Nanobody design against a dinitrogenase iron-molybdenum cofactor biosynthesis protein

The target was a dinitrogenase iron-molybdenum cofactor biosynthesis protein, or possibly one domain of it: MKIAFATEENKGIESMLAYHFGRCPYYVFVDVRGTEVKSTETKENPFFNSHEPGVAPKFIANEKAEIIIAGGMGPRAIEWFKNLGVKAITTRPRKIKDILQDYFDGNL

The starting nanobody, numbered sequentially like the target, was: QVQLQESGGGLVQAGGSLRLSCAKSGRNTLILARGWFRQAPGKEREFVAAIDLELNTTNYADSVKGRFTILRDKGMNTAYLQMNSLEPEDTAVYYCAASSSTDVLVRESTFWGQGTQVTVSS

All structures and binding changes here came from computational prediction, and none was measured.

We began with the starting nanobody as the template and L32->W in its CDR1. Per the model, binding moved downward. The leucine had rested against the target's I13, in a loop, and V37, in a strand. Tryptophan is also hydrophobic, but its double ring may have been too much for that space. The mutant could not be placed reliably on the target, so its contacts were unknown.

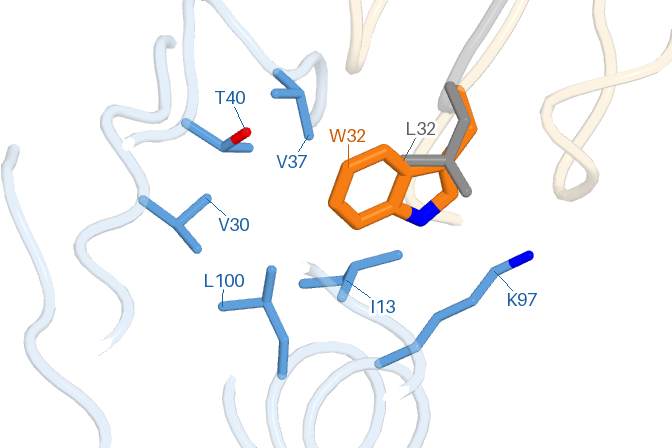
L32->W near target I13, V37 and K97, with the old side chain in gray, the new one in orange and target residues in blue. These views use one predicted model apiece and draw its polar contacts as dashes; the text goes by what most predictions agree on, which may be fewer bonds.

The next mutant was L32->F, and there was reason to expect weaker binding. Phenylalanine offered I13 and V37 a smaller ring than tryptophan, yet the binding arrangement was again uncertain. Perhaps leucine's compact, branched shape mattered as much as its hydrophobicity.

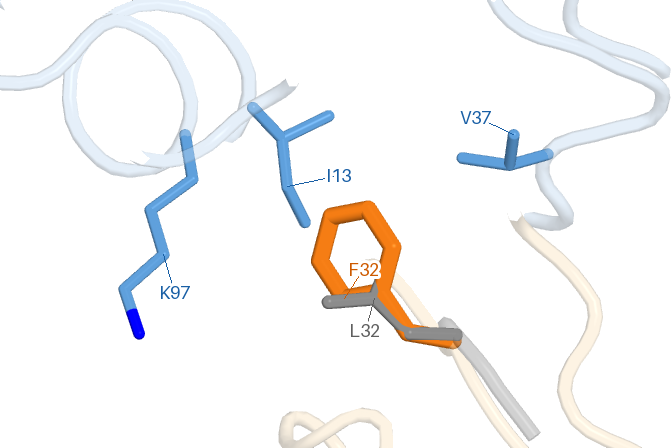
L32->F beside target I13, V37 and K97.

Once L53->Q was introduced in CDR2, the predicted interaction weakened. L53 had lain against the target's strand at E36 and V37. A polar amide would be a poorer partner for the valine, though that was only an inference, since no dependable complex emerged.

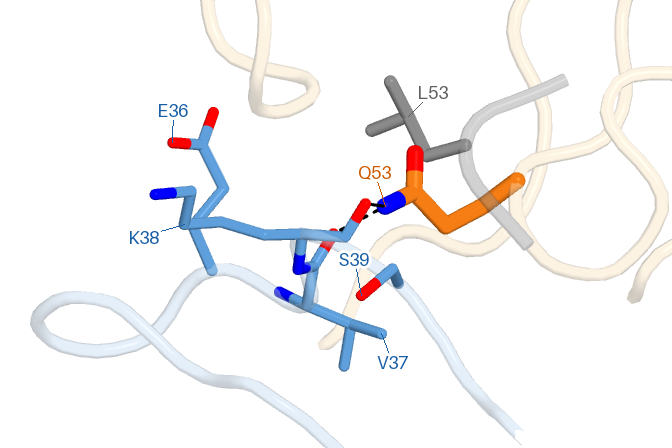
L53->Q along the target strand from E36 to S39.

For L32->M, the model's call was worse. Methionine is nonpolar and flexible, with no ring to accommodate, but it too left the nanobody's position unresolved. Leucine's particular fit against I13 and V37 seemed hard to imitate, and the template kept it.

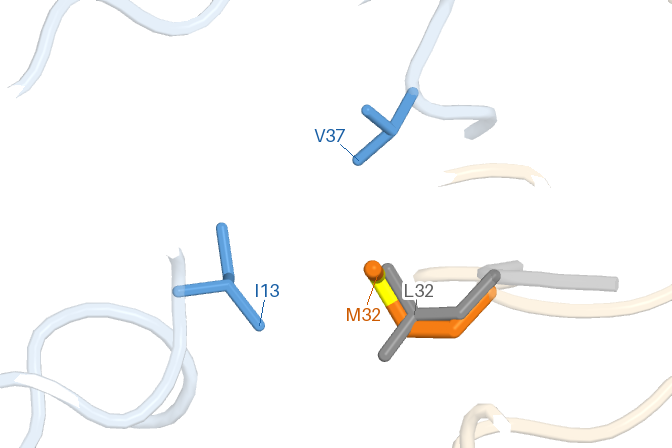
L32->M next to target I13 and V37.

With L30->Y in CDR1, modelled binding fell below that of the template. L30 had nestled against K97, L100 and F104 of a target helix, while its backbone hydrogen-bonded to the target's Q101. Those side chains, including the carbon stem of the lysine, make natural partners for leucine. Tyrosine's bulk and hydroxyl may have suited them less well, and the mutant had no trustworthy placement.

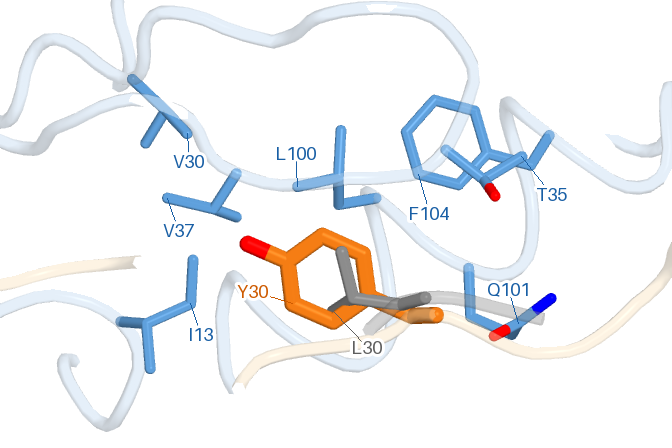
L30->Y laid onto the earlier design's pose, near target L100, Q101 and F104.

We then came to L53->F, which was expected to make binding weaker. Unlike glutamine, phenylalanine kept the position nonpolar, but the model still could not settle on a complex. The surface at E36 and V37 apparently asked for the right shape as well.

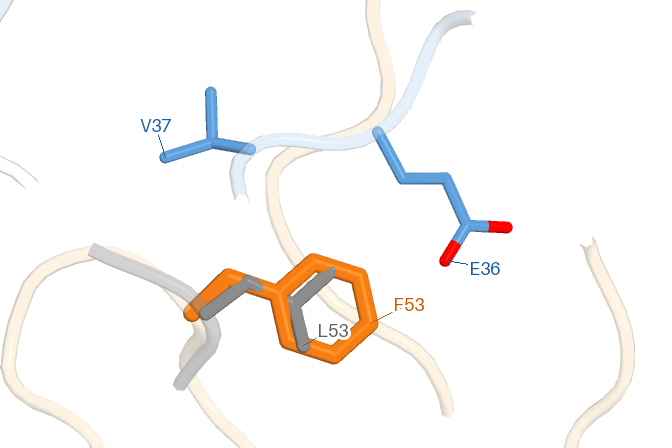
L53->F facing target E36 and V37.

When L30->D/E54->L went in together, the computed interaction weakened. The first change put a charge where leucine had met the helix. The second removed a CDR2 carboxylate that had hydrogen-bonded to the backbone of target I13, on a side chain that also touched I13 and T40. Either could have been costly, and with no reliable structure for the pair, neither could be singled out.

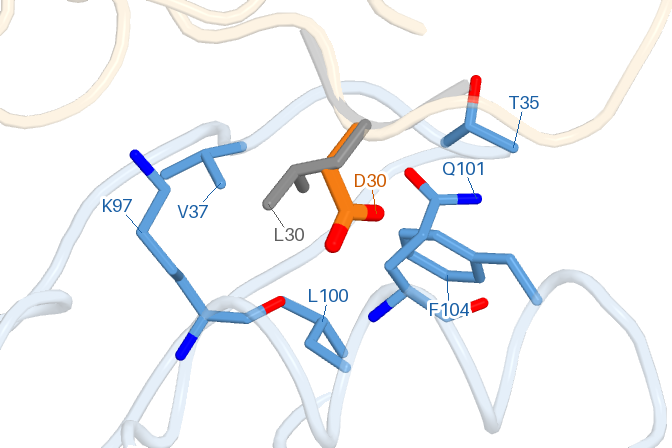
L30->D laid onto the earlier design's pose, near target K97, L100, Q101 and F104.

For I31->L in CDR1, the predicted verdict was worse. I31 had formed backbone-to-backbone hydrogen bonds with the target's T35 and V37, much as neighbouring strands pair in a sheet. Leucine has the same backbone atoms, yet its binding geometry was uncertain. Isoleucine branches at the beta carbon, which favors an extended chain, so it may have helped hold those atoms in place.

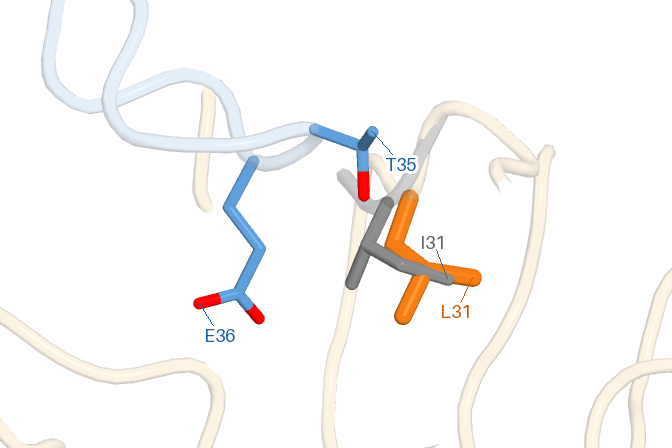
I31->L beside target T35 and E36.

After N28->S, also in CDR1, binding in the model moved neither up nor down to any real degree. Serine kept the backbone hydrogen bond to target Q101 and the contact with F104, but no longer leaned on T35. In the nanobody's framework, K24 traded a hydrogen bond to T35 for a salt bridge with E36, and M76 came against the target's R33 and E36. These shifts may have balanced out, and the template retained asparagine.

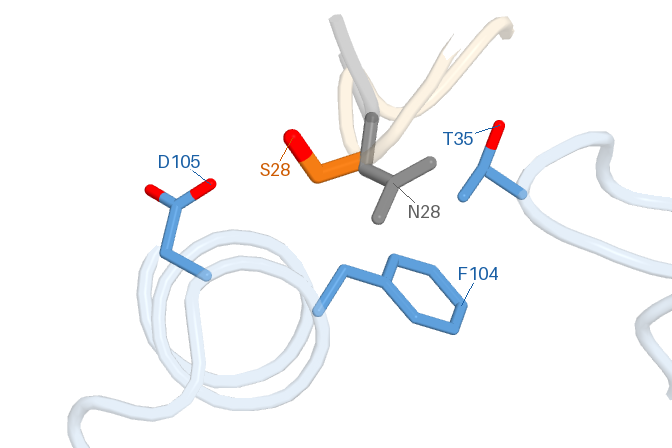
N28->S near target T35, F104 and D105.

Next came T57->K/S101->D, in the nanobody's CDR2 and CDR3, and there was reason to expect stronger binding. Neither position touched the target consistently, before or after. Elsewhere, the nanobody's E54 gained a hydrogen bond to T40, while K24 lost its bond to T35, R27 lost its salt bridge with D105, and R34 stopped packing against E36. That mixed picture did not explain the gain, and neither change was tested alone. Both went into the new template.

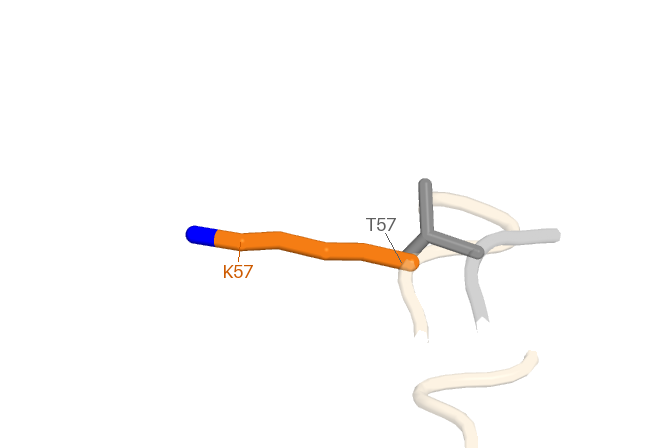
T57->K, with no target residue close enough to be drawn.

Once I31->Y was introduced into that template, the predicted interaction weakened sharply. Besides pairing its backbone with T35 and V37, I31 had by now been resting against target E36. Tyrosine gave no credible complex. Like leucine, it lacks the beta branch, and its large ring may also have been awkward so close to the paired backbones.

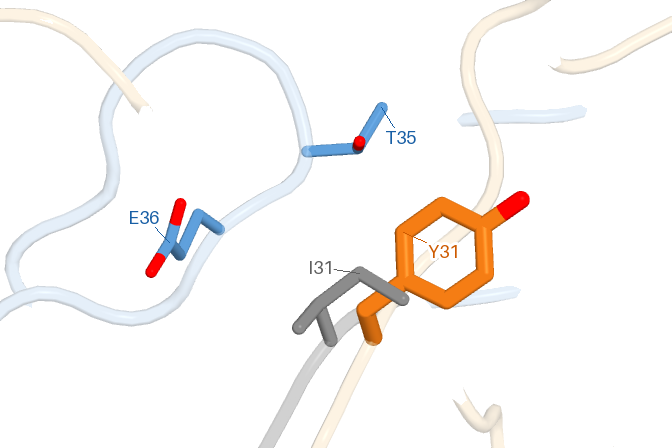
I31->Y beside target T35 and E36.

For L30->N/L32->A, the computed call was far worse. Asparagine put a polar group where leucine had met K97, L100 and F104, and alanine left little side chain to reach I13 and V37. The mutant's placement was unresolved. Stripping both hydrophobic contacts from CDR1 was a plausible cause, though the share of each was unknown.

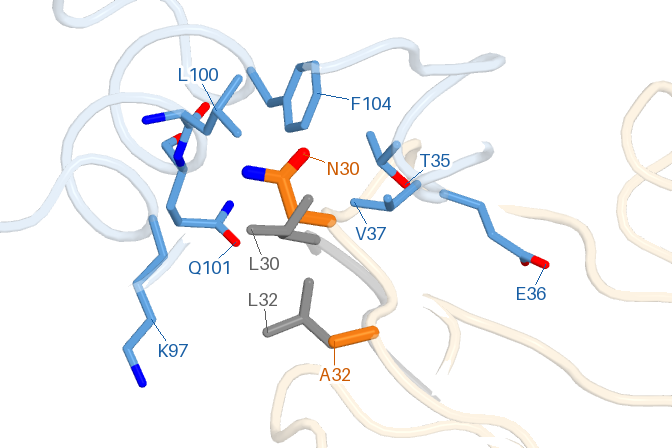
L30->N/L32->A laid onto the earlier design's pose, near target V37, K97, L100 and F104.

With E54->D, the model had binding moving upward relative to the template. Glutamate had touched the target's G12, I13 and T40, and hydrogen-bonded to T40 and the backbone of I13. Aspartate kept that hydrogen bonding and the contact with G12 and I13. It no longer packed against T40, but its own backbone now formed a hydrogen bond to that residue. The shorter side chain may have let CDR2 sit more snugly while preserving the carboxylate. D54 joined the template.

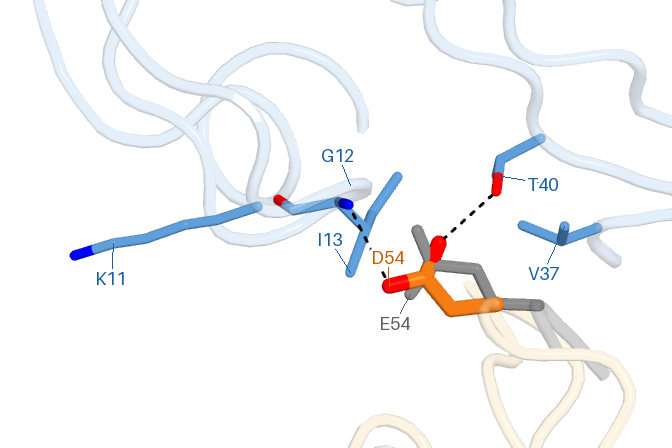
E54->D among target K11, G12, I13, V37 and T40.

The change R27->K in CDR1 was expected to leave binding about the same. Arginine had only grazed the target's T35, and lysine made no lasting contact. Exchanging one long, positive side chain for another at the rim seemed to matter little, and the template stayed as it was.

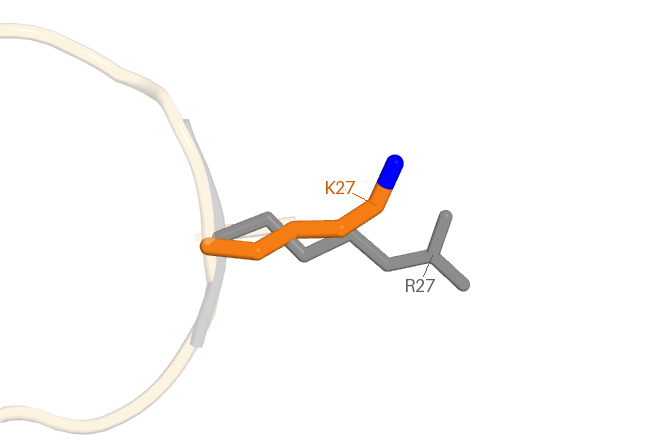
R27->K, with no target residue near enough to be shown.

When R27->G was introduced instead, the modelled interaction strengthened. Glycine merely brushed T35, just as arginine had, so the contacts offered no explanation. It may have given CDR1 useful backbone freedom, or removed an unhelpful positive charge that lysine would have kept. G27 was carried forward.

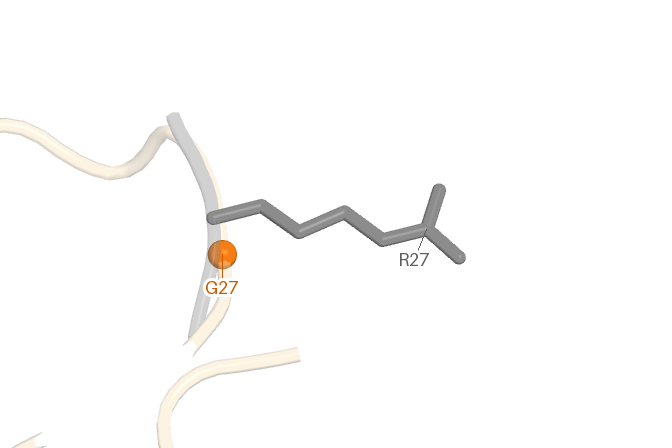
R27->G, with no target residue close enough to appear.

For L32->V/R34->Y, both in CDR1, the prediction was far worse. Valine still touched target I13, as leucine had in this template. Tyrosine packed against E36 and hydrogen-bonded to it, but arginine's salt bridge was gone. The nanobody's K24 also lost its packing and salt bridge with E36, bonding to T35 instead, and I31 lost its contact with E36. Leaving that glutamate without these positive partners was a likely cost, though the smaller valine could have contributed too.

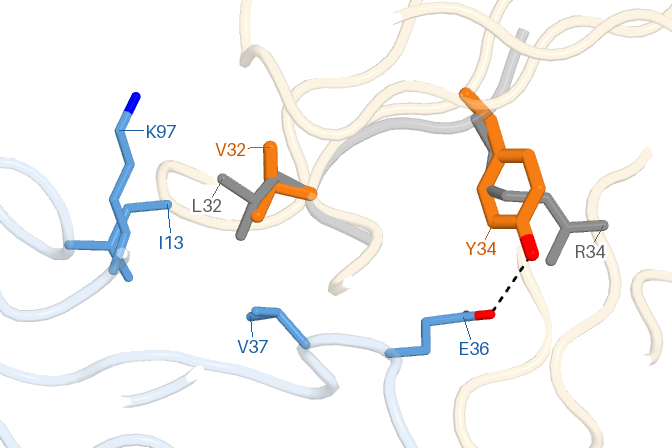
L32->V/R34->Y near target I13, E36, V37 and K97.

After L53->R, computed binding dropped steeply from that of the template. One might have expected arginine to pair with target E36, but no convincing complex appeared. Leucine had covered V37 as well, and a long, charged side chain probably suited that surface poorly. As with glutamine and phenylalanine, the result pointed to a compact hydrophobic residue here.

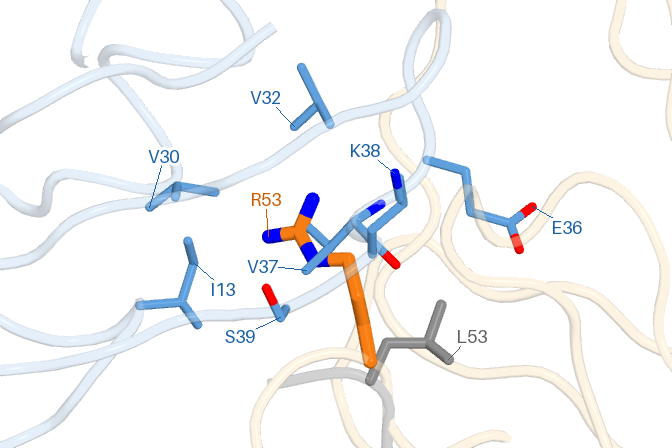
L53->R laid onto the earlier design's pose, near target E36, V37, K38 and S39.

The best design overall carried R27->G/E54->D/T57->K/S101->D. It was predicted to bind far better than the starting nanobody, with a confidently modelled interface, and its sequence was: QVQLQESGGGLVQAGGSLRLSCAKSGGNTLILARGWFRQAPGKEREFVAAIDLDLNKTNYADSVKGRFTILRDKGMNTAYLQMNSLEPEDTAVYYCAASSDTDVLVRESTFWGQGTQVTVSS

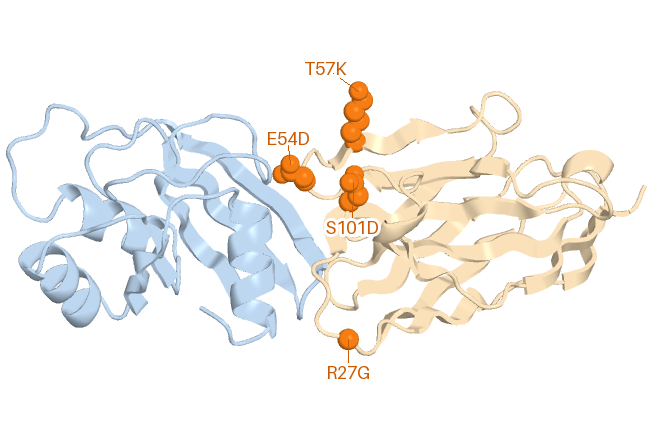
The whole final complex, with the target in pale blue, the nanobody in pale orange and the side chains that differ from the start as orange spheres.

So what did this target want? The predictions favored a CDR1 lying along the target's T35 to V37, held by backbone hydrogen bonds from T29 and I31, with beta-branched isoleucine preferred at 31. They favored leucines at 30, against the helix at K97, L100 and F104, at 32, against I13, and at 53, against E36 and V37. The backbones of N28 and L30 bonded to target Q101, and serine served about as well at 28.

Around that core, the predictions favored a short acidic side chain at 54, hydrogen-bonding to T40 and the I13 backbone, and appeared to favor positive partners for E36, supplied by R34 and K24. The nanobody's framework added contacts, with R72 bonding to the backbone of V37 and K38, K74 resting on K38, and G75 and N77 bonding to the target's R33. At the rim, glycine was preferred at 27, and K57 and D101 were favored as a pair, for reasons the contacts did not reveal.

What the predictions argued against was disturbing the core. Aromatic rings at nanobody positions 30, 31, 32 and 53 all fared worse, as did polar or charged replacements for the leucines and the mutant that gave up R34. Even methionine at 32 and leucine at 31 lowered predicted binding, suggesting that this surface asked for a close match in shape as well as hydrophobicity.